Mutating a minibinder against a bacterial NIPSNAP domain-containing protein

Target sequence: MSIVELRQYTLRPGARETLIGLFEREFVVGQHAVGITVGGRFRDLDDPDRFVWLRAFPDMAHRRRALEAFYTGPVWRKYRDAANATMVDSDDVLLLRGPCFDAEPGTREVVATICRPSDAAAFDAYAARHLRSGHALHRTEHAANDYPLLPVRTGQDVRVWFGPAEPPPWPIQRLRLEPVTT

Starting binder sequence: MYAMEIDIEDFLKAKSRGDAERMLKLAARKLAGMHRYLADLLEELVEALESGEASDEEIDRILWFIINHLESIANFSRFFEEVVERYRRSRGLS

In silico complex, binder last:
Amino acid sequence: MSIVELRQYTLRPGARETLIGLFEREFVVGQHAVGITVGGRFRDLDDPDRFVWLRAFPDMAHRRRALEAFYTGPVWRKYRDAANATMVDSDDVLLLRGPCFDAEPGTREVVATICRPSDAAAFDAYAARHLRSGHALHRTEHAANDYPLLPVRTGQDVRVWFGPAEPPPWPIQRLRLEPVTT
Amino acid sequence: MYAMEIDIEDFLKAKSRGDAERMLKLAARKLAGMHRYLADLLEELVEALESGEASDEEIDRILWFIINHLESIANFSRFFEEVVERYRRSRGLS
């Protein structure tokens, strides 16, 4: 399994497609070039100003180095002002351990579920009954954030998966997501 | 809002006074943006409550965003203290 960031951006009204265009044209390839795996990119179907995406790293040390390489590199320097002009908030980030999820080609909607179980045994019982390998299950990575200018949410122990399942008893967020098509 | 414009490894090593100043500017702008978004979330909460039509689940989601964002601010503020201390040392103020 890898280190995964689930990133949920809040954008200025009307700016989501501007960011998506820039992201798909420049930031996917730019991140791949420094060893970051870019996963799924999604529009939130219930909030036109939110963009949801994943990226993955082999481990925390590679994460720090790859982030330094990208955010000090030429792609980011060239396009950072355009990207930042679209954003209200980019700090809604879960640091996870799991697979780098992307929807299958042709998928029109995927549901992401984020929950905070009362305890691990209760979650394991729920997951044994209702989740399969295709759900791409993630759990919180508790390692300290060694790239602090890019905050991550801390202080919670969450589980995240993609695809339909019986609703869990401890939901905190359910996202209806439309994959970005190129 | 703003991604880092300097090599954080060089900053942590305290290699130059210019790096300390650049980090202070970046960190201050980041913290300001975080507080601006917090203000937006708090206004959204009040608006939802005053409408009388928000579901309990909608209110709970807004509260969840607020609490998570407050924690992010707290964590970043601890980093900001380190940035300030390194700046003060680079200028002979501590």

None of these binders has been made or tested, so all structures and binding effects are predictions.

1. Q: Does the variant with glutamate 9 to tyrosine, methionine 34 to isoleucine and phenylalanine 76 to leucine outperform the starting binder, our first baseline? A: No, it is predicted to underperform badly. In the baseline, binder Phe76 rests against target Leu149, while binder Glu9 and Met34 only graze the target. The variant cannot be placed reliably, and no mutation can be singled out.

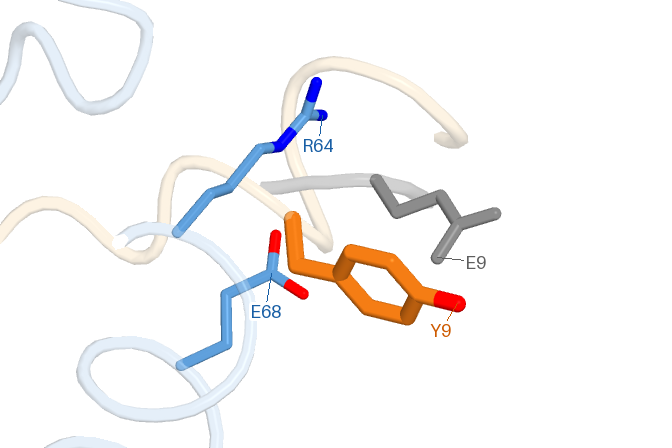
Glutamate 9 to tyrosine, overlaid on the baseline pose, with the old side chain gray, the new one orange and target Arg64 and Glu68 blue. These views use one predicted model apiece and draw its polar contacts as dashes; the discussion ignores those that don't recur across predictions.

2. Q: Could tyrosine 37 to histidine weaken the interaction? A: Yes, it is predicted to weaken it greatly. Tyr37, in the binder's second helix, hydrogen-bonds to target Thr10 and lies against Val88 and Asp89. With histidine, no dependable binding position emerges, perhaps because the smaller, more polar ring cannot cover this patch.

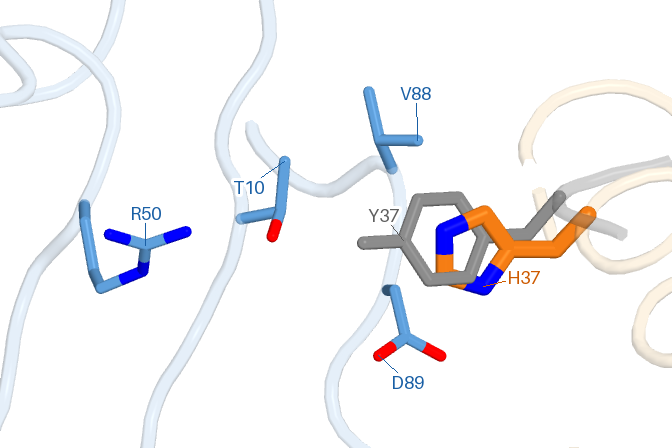
Tyrosine 37 to histidine, with target Thr10, Arg50, Val88 and Asp89.

3. Q: Could isoleucine 8 to tyrosine, lysine 30 to tyrosine and methionine 34 to arginine cost the binder some grip? A: Yes, the predicted grip loosens sharply. Binder Ile8 originally meets target Tyr147, and binder Lys30 forms a salt bridge with target Asp91. Tyrosine cannot supply lysine's charge, a plausible cost, though the variant's placement is too uncertain to tell.

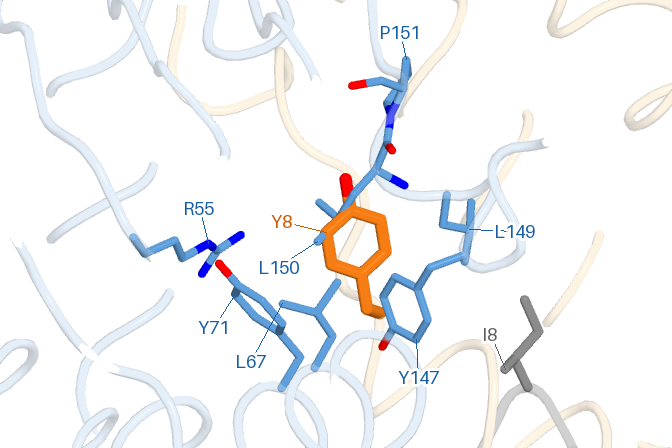
Isoleucine 8 to tyrosine, overlaid on the baseline pose, with target Tyr71, Tyr147, Leu149 and Leu150.

4. Q: Is combining methionine 4 to tyrosine, glutamate 9 to arginine and glutamate 71 to leucine an upgrade? A: No, it is a large predicted downgrade. Met4, in the binder's opening loop, nestles against target Tyr147 and Leu149. A rigid ring may fit there less easily, but the variant has no trustworthy arrangement in which to check this.

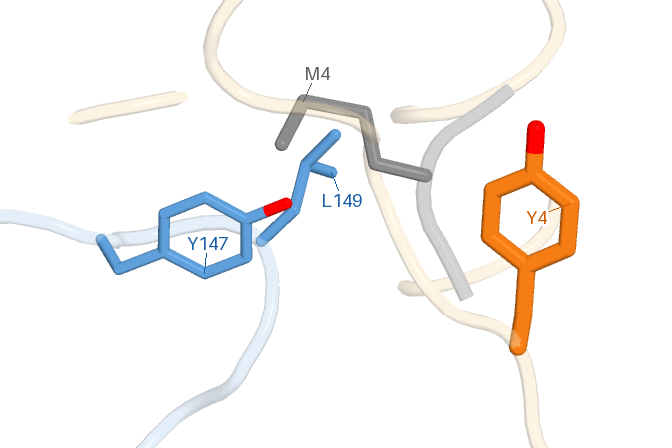
Methionine 4 to tyrosine, overlaid on the baseline pose, with target Tyr147 and Leu149.

5. Q: Which direction does binding move with glutamate 9 to tyrosine and phenylalanine 79 to leucine? A: Downward, in the prediction. The new Tyr9 reaches target Leu149, but Leu79 only brushes target Pro148, where phenylalanine covered Pro148 and Leu149. The binder shifts, losing contacts that include its Asn75 hydrogen bond to target Thr154. The broader ring may suit this nonpolar loop better.

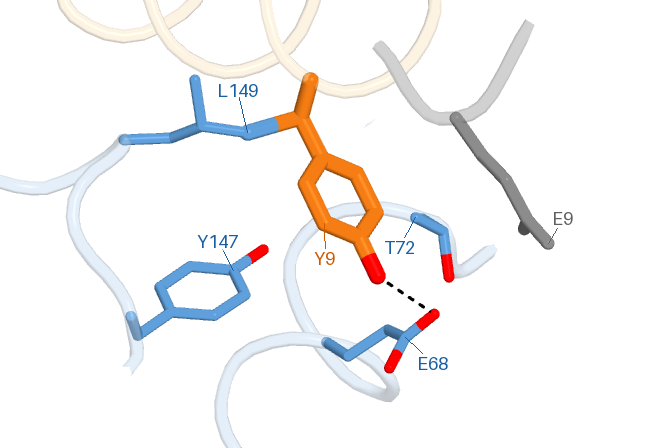
Glutamate 9 to tyrosine, with the baseline overlaid on the variant's pose, near target Glu68, Thr72, Tyr147 and Leu149.

6. Q: Is the variant with alanine 27 to methionine, tyrosine 37 to threonine and tryptophan 64 to phenylalanine expected to keep, gain or lose binding? A: It is expected to lose a great deal, and it finds no convincing placement. Binder Trp64 originally spans target Arg153, Ile172 and Gln173. Shrinking it may hurt, although variant 2 suggests that removing binder Tyr37 could be enough.

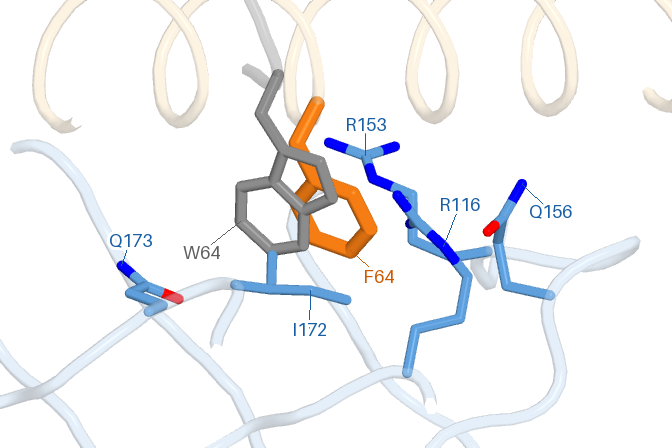
Tryptophan 64 to phenylalanine, with target Arg153, Ile172 and Gln173.

7. Q: Does the arginine 61 to alanine variant outperform the baseline? A: No, it is predicted to underperform. Neither side chain, in the binder's third helix, holds a steady contact with the target, and binder Met34 even gains packing against target Pro151. The contacts do not explain this result.

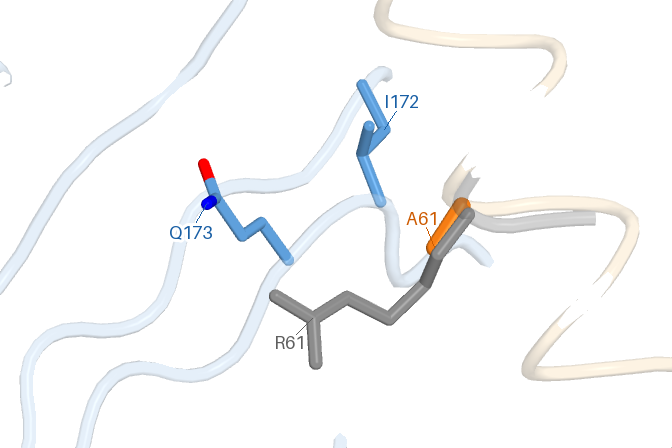
Arginine 61 to alanine, with target Ile172 and Gln173.

8. Q: Could glutamate 5 to arginine and lysine 30 to glutamate weaken the interaction? A: Yes, the predicted weakening is severe. In the baseline, binder Glu5 pairs with target Arg80, and binder Lys30 with target Asp91. Each reversal would bring like charges together, which may be why the variant has no reliable binding position.

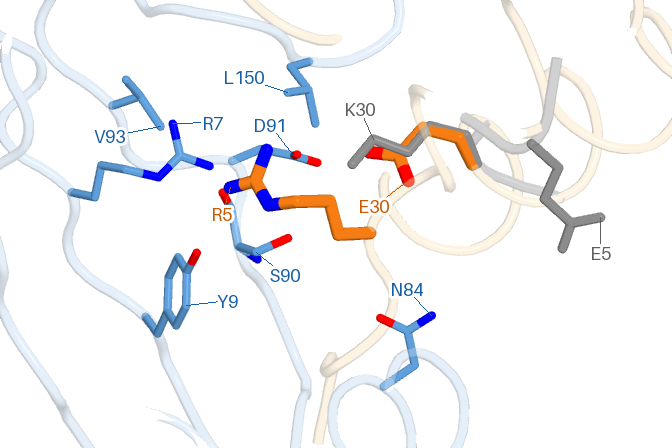
Glutamate 5 to arginine and lysine 30 to glutamate, overlaid on the baseline pose, with target Asn84, Ser90 and Asp91.

9. Q: Could methionine 1 to phenylalanine and glutamate 71 to aspartate cost the binder some grip? A: No, the predicted grip tightens greatly, and this becomes the baseline. Binder Glu71 only skimmed target Thr154, whereas the shorter Asp71 hydrogen-bonds to its backbone and sits against positively charged target Arg153. Binder Phe1 has no steady contact, but nearby Tyr2 gains packing with target Val88, and Glu5 a hydrogen bond to target Ser90. Either mutation could contribute.

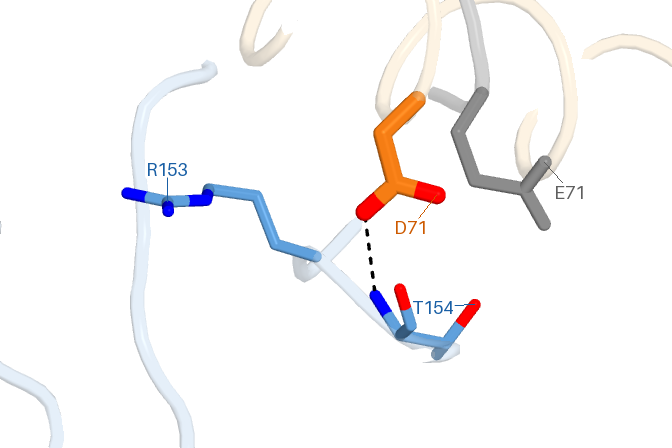
Glutamate 71 to aspartate, with target Arg153 and Thr154.

10. Q: Is alanine 74 to threonine an upgrade? A: Yes, a predicted upgrade, and it joins the baseline. Neither residue touches the target steadily. However, binder Trp64 gains contact with target Arg116 and Pro171, and binder Asn68 gains a hydrogen bond to target Gln173. The effect may be indirect, through the seating of the third helix.

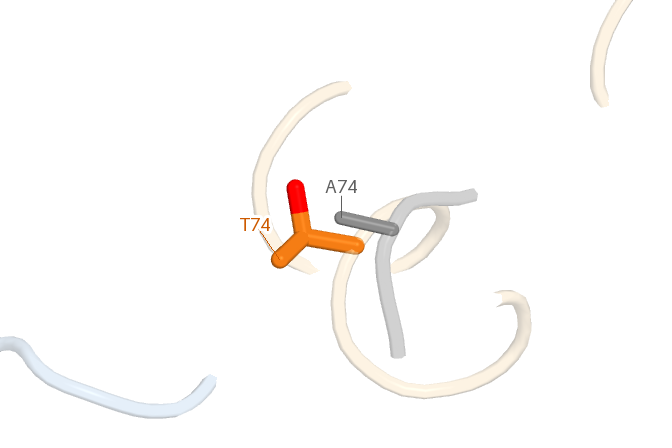
Alanine 74 to threonine, with no target residue close enough to draw.

11. Q: Which direction does binding move with phenylalanine 1 to methionine and aspartate 71 to glutamine? A: Steeply downward, as modelled. Binder Gln71 loses aspartate's hydrogen bond to the target Thr154 backbone, while binder residue 1 hardly reaches target Arg12 in either form. The binder shifts, and its Ile6 and Leu12 leave target Leu149. The lost bond may matter, but neither mutation is isolated.

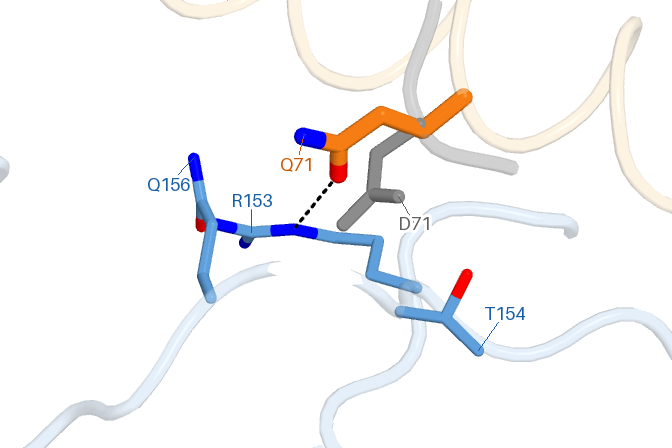
Aspartate 71 to glutamine, with target Arg153, Thr154 and Gln156.

12. Q: Should we expect aspartate 71 to asparagine and phenylalanine 76 to glutamate to keep, gain or lose binding? A: A heavy loss is expected, with no credible placement. Asparagine removes the negative charge beside target Arg153. Glutamate replaces a ring resting on target Pro151 with a charged group, probably a poor partner for proline's nonpolar surface.

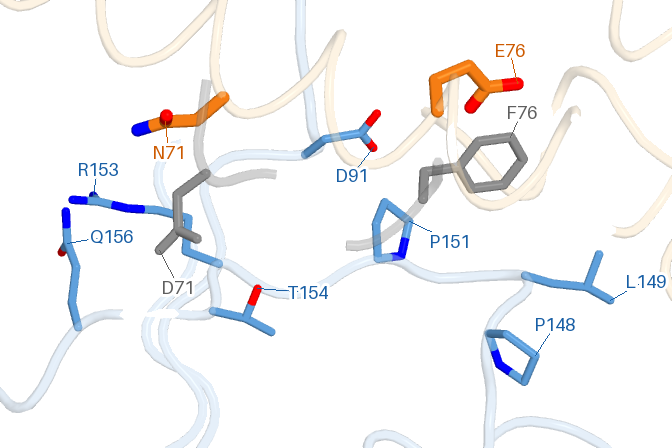
Aspartate 71 to asparagine and phenylalanine 76 to glutamate, with target Asp91, Pro151, Arg153 and Thr154.

13. Q: Does the variant with isoleucine 67 to methionine and asparagine 68 to glutamine outperform the baseline? A: No, it is predicted to fall far short. Binder Asn68 hydrogen-bonds to target Asp92, Arg153 and Gln173, while Gln68 retains only Arg153, through packing and a backbone hydrogen bond. The binder also shifts. Its residue 67 has little contact either way, so the longer amide may be a poor fit.

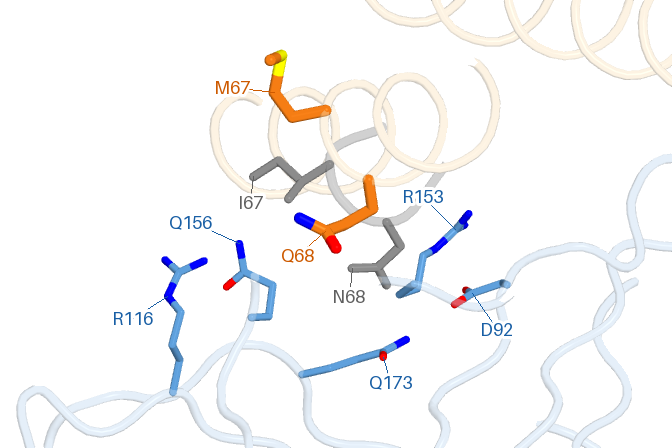
Asparagine 68 to glutamine and isoleucine 67 to methionine, with target Asp92, Arg116, Arg153 and Gln173.

14. Q: Could arginine 61 to glutamine, isoleucine 67 to tyrosine and asparagine 68 to tyrosine weaken the interaction? A: Yes, it is predicted to weaken drastically, and the binder's position becomes uncertain. Binder Arg61 and Ile67 only graze the target beforehand. A bulky ring probably cannot reproduce the hydrogen bonds of binder Asn68, although the other mutations may add to the loss.

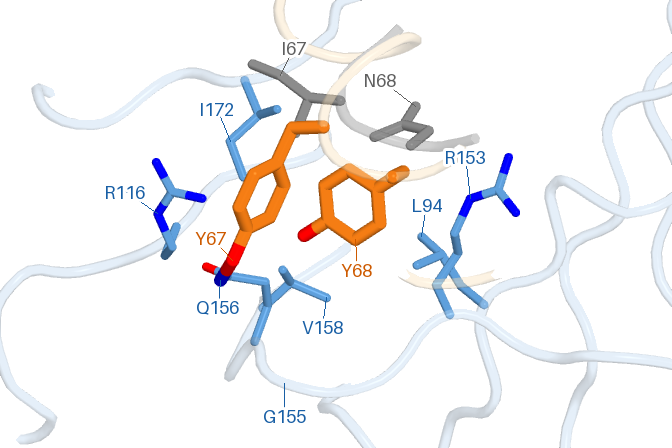
Asparagine 68 to tyrosine and isoleucine 67 to tyrosine, with target Arg116, Arg153, Gln156 and Ile172.

15. Q: Could phenylalanine 65 to lysine, aspartate 71 to glutamine and serine 72 to alanine cost the binder some grip? A: No, the predicted grip tightens, and all three enter the baseline. Binder Lys65 keeps the contact with target Arg50 and adds a salt bridge to Asp47. Binder Gln71 exchanges the bond to target Thr154 for hydrogen bonds to Arg153 and Gln156. Binder Ala72 stays against target Asp91 without serine's hydrogen bond. Glutamine made only faint contact in variant 11, so its value seems to depend on the surrounding residues.

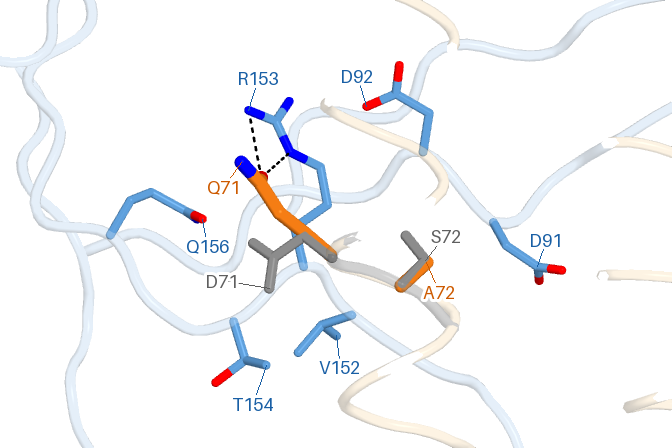
Aspartate 71 to glutamine and serine 72 to alanine, with target Asp91, Arg153, Thr154 and Gln156.

16. Q: Is combining glutamate 5 to lysine, glutamine 71 to asparagine and phenylalanine 79 to serine an upgrade? A: No, it is a major predicted downgrade. Binder Lys5 still hydrogen-bonds to target Ser90, and binder Asn71 bonds to the target Thr154 backbone instead of Arg153 and Gln156. The binder's small, polar Ser79 gives up the packing against target Pro148 and Leu149. This echoes variant 5, though neither isolates position 79.

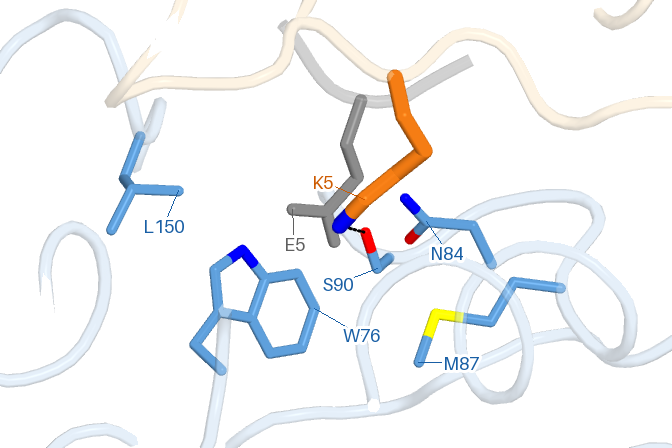
Glutamate 5 to lysine, with target Trp76, Asn84, Met87 and Ser90.

17. Q: Which direction does binding move with glutamate 5 to serine and isoleucine 8 to tyrosine? A: Predicted binding stays about flat, so the baseline stands. Binder Ser5 loses the hydrogen bond to target Ser90. Binder Tyr8 keeps target Tyr71, Leu149 and Leu150 and trades Tyr147 for Trp76, suggesting room for a ring in this hydrophobic patch. Binder Tyr37 also loses its bond to target Thr10, with no evident net cost.

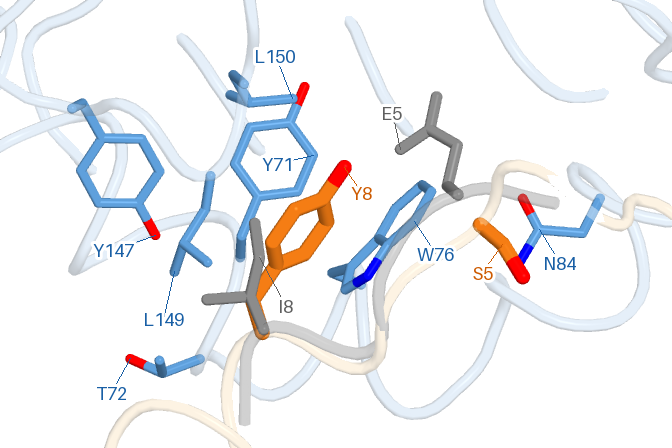
Isoleucine 8 to tyrosine and glutamate 5 to serine, with target Tyr71, Trp76, Asn84, Tyr147 and Leu149.

18. Q: Is the variant with phenylalanine 1 to methionine, glutamine 71 to glutamate and asparagine 75 to aspartate expected to keep, gain or lose binding? A: It is expected to keep about the same binding, and the baseline is unchanged. Binder Glu71 forms salt bridges with target Arg116 and Arg153 in place of glutamine's hydrogen bonds, possibly an even trade. Binder Asp75 preserves the bonds to target Asn145 and the Val152 backbone. Binder residue 1 has no steady contact in either form.

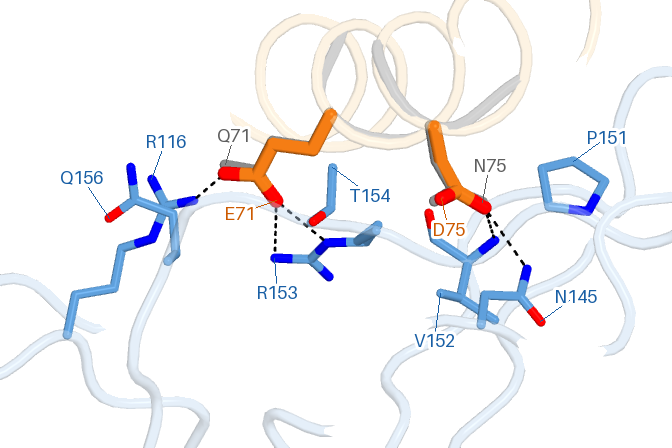
Glutamine 71 to glutamate and asparagine 75 to aspartate, with target Arg116, Asn145, Val152 and Arg153.

The best design overall is variant 15, predicted to bind far better than the start and with a confidently modelled interface. It carries methionine 1 to phenylalanine, phenylalanine 65 to lysine, glutamate 71 to glutamine, serine 72 to alanine and alanine 74 to threonine.

Final binder sequence: FYAMEIDIEDFLKAKSRGDAERMLKLAARKLAGMHRYLADLLEELVEALESGEASDEEIDRILWKIINHLQAITNFSRFFEEVVERYRRSRGLS

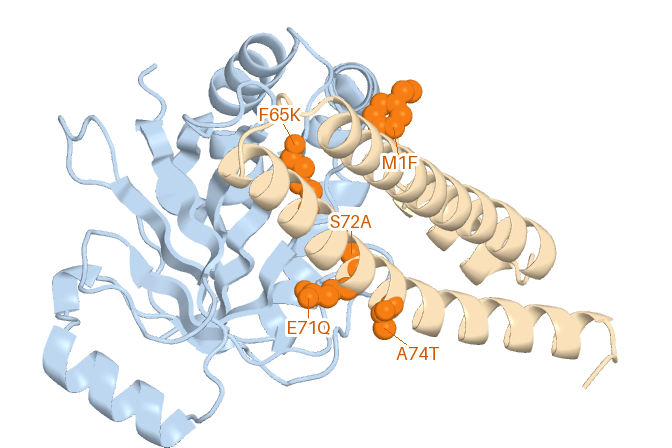
The whole final complex, with the target pale blue, the binder pale orange and side chains that differ from the start as orange spheres.

The predictions favor a binder that covers the target's loop from Tyr147 to Pro151 with hydrophobic side chains, here binder Ile6, Ile8, Phe11, Leu12, Phe76 and Phe79. They also favor large aromatics at binder Tyr37, against target Val88 and Asp89, and binder Trp64, against target Ile172 and Gln173. Of these, only Tyr37 is supported by a mutation made alone.

Around that core, they favor matched polar groups: binder Lys30 and Lys65 opposite target Asp91 and Asp47, a short amide at binder position 68, and asparagine or aspartate at 75. Binder position 71 suits a polar or acidic side chain that engages target Arg153, with the best choice depending on context. Binder Arg61 and Thr74 are each preferred to alanine, possibly for indirect reasons.

The changes to avoid are shrinking the binder's interface rings at 37, 64, 76 and 79, removing its positive charge at 30 and enlarging its Asn68. Most of these warnings come from combined mutations, so the share of each remains an inference.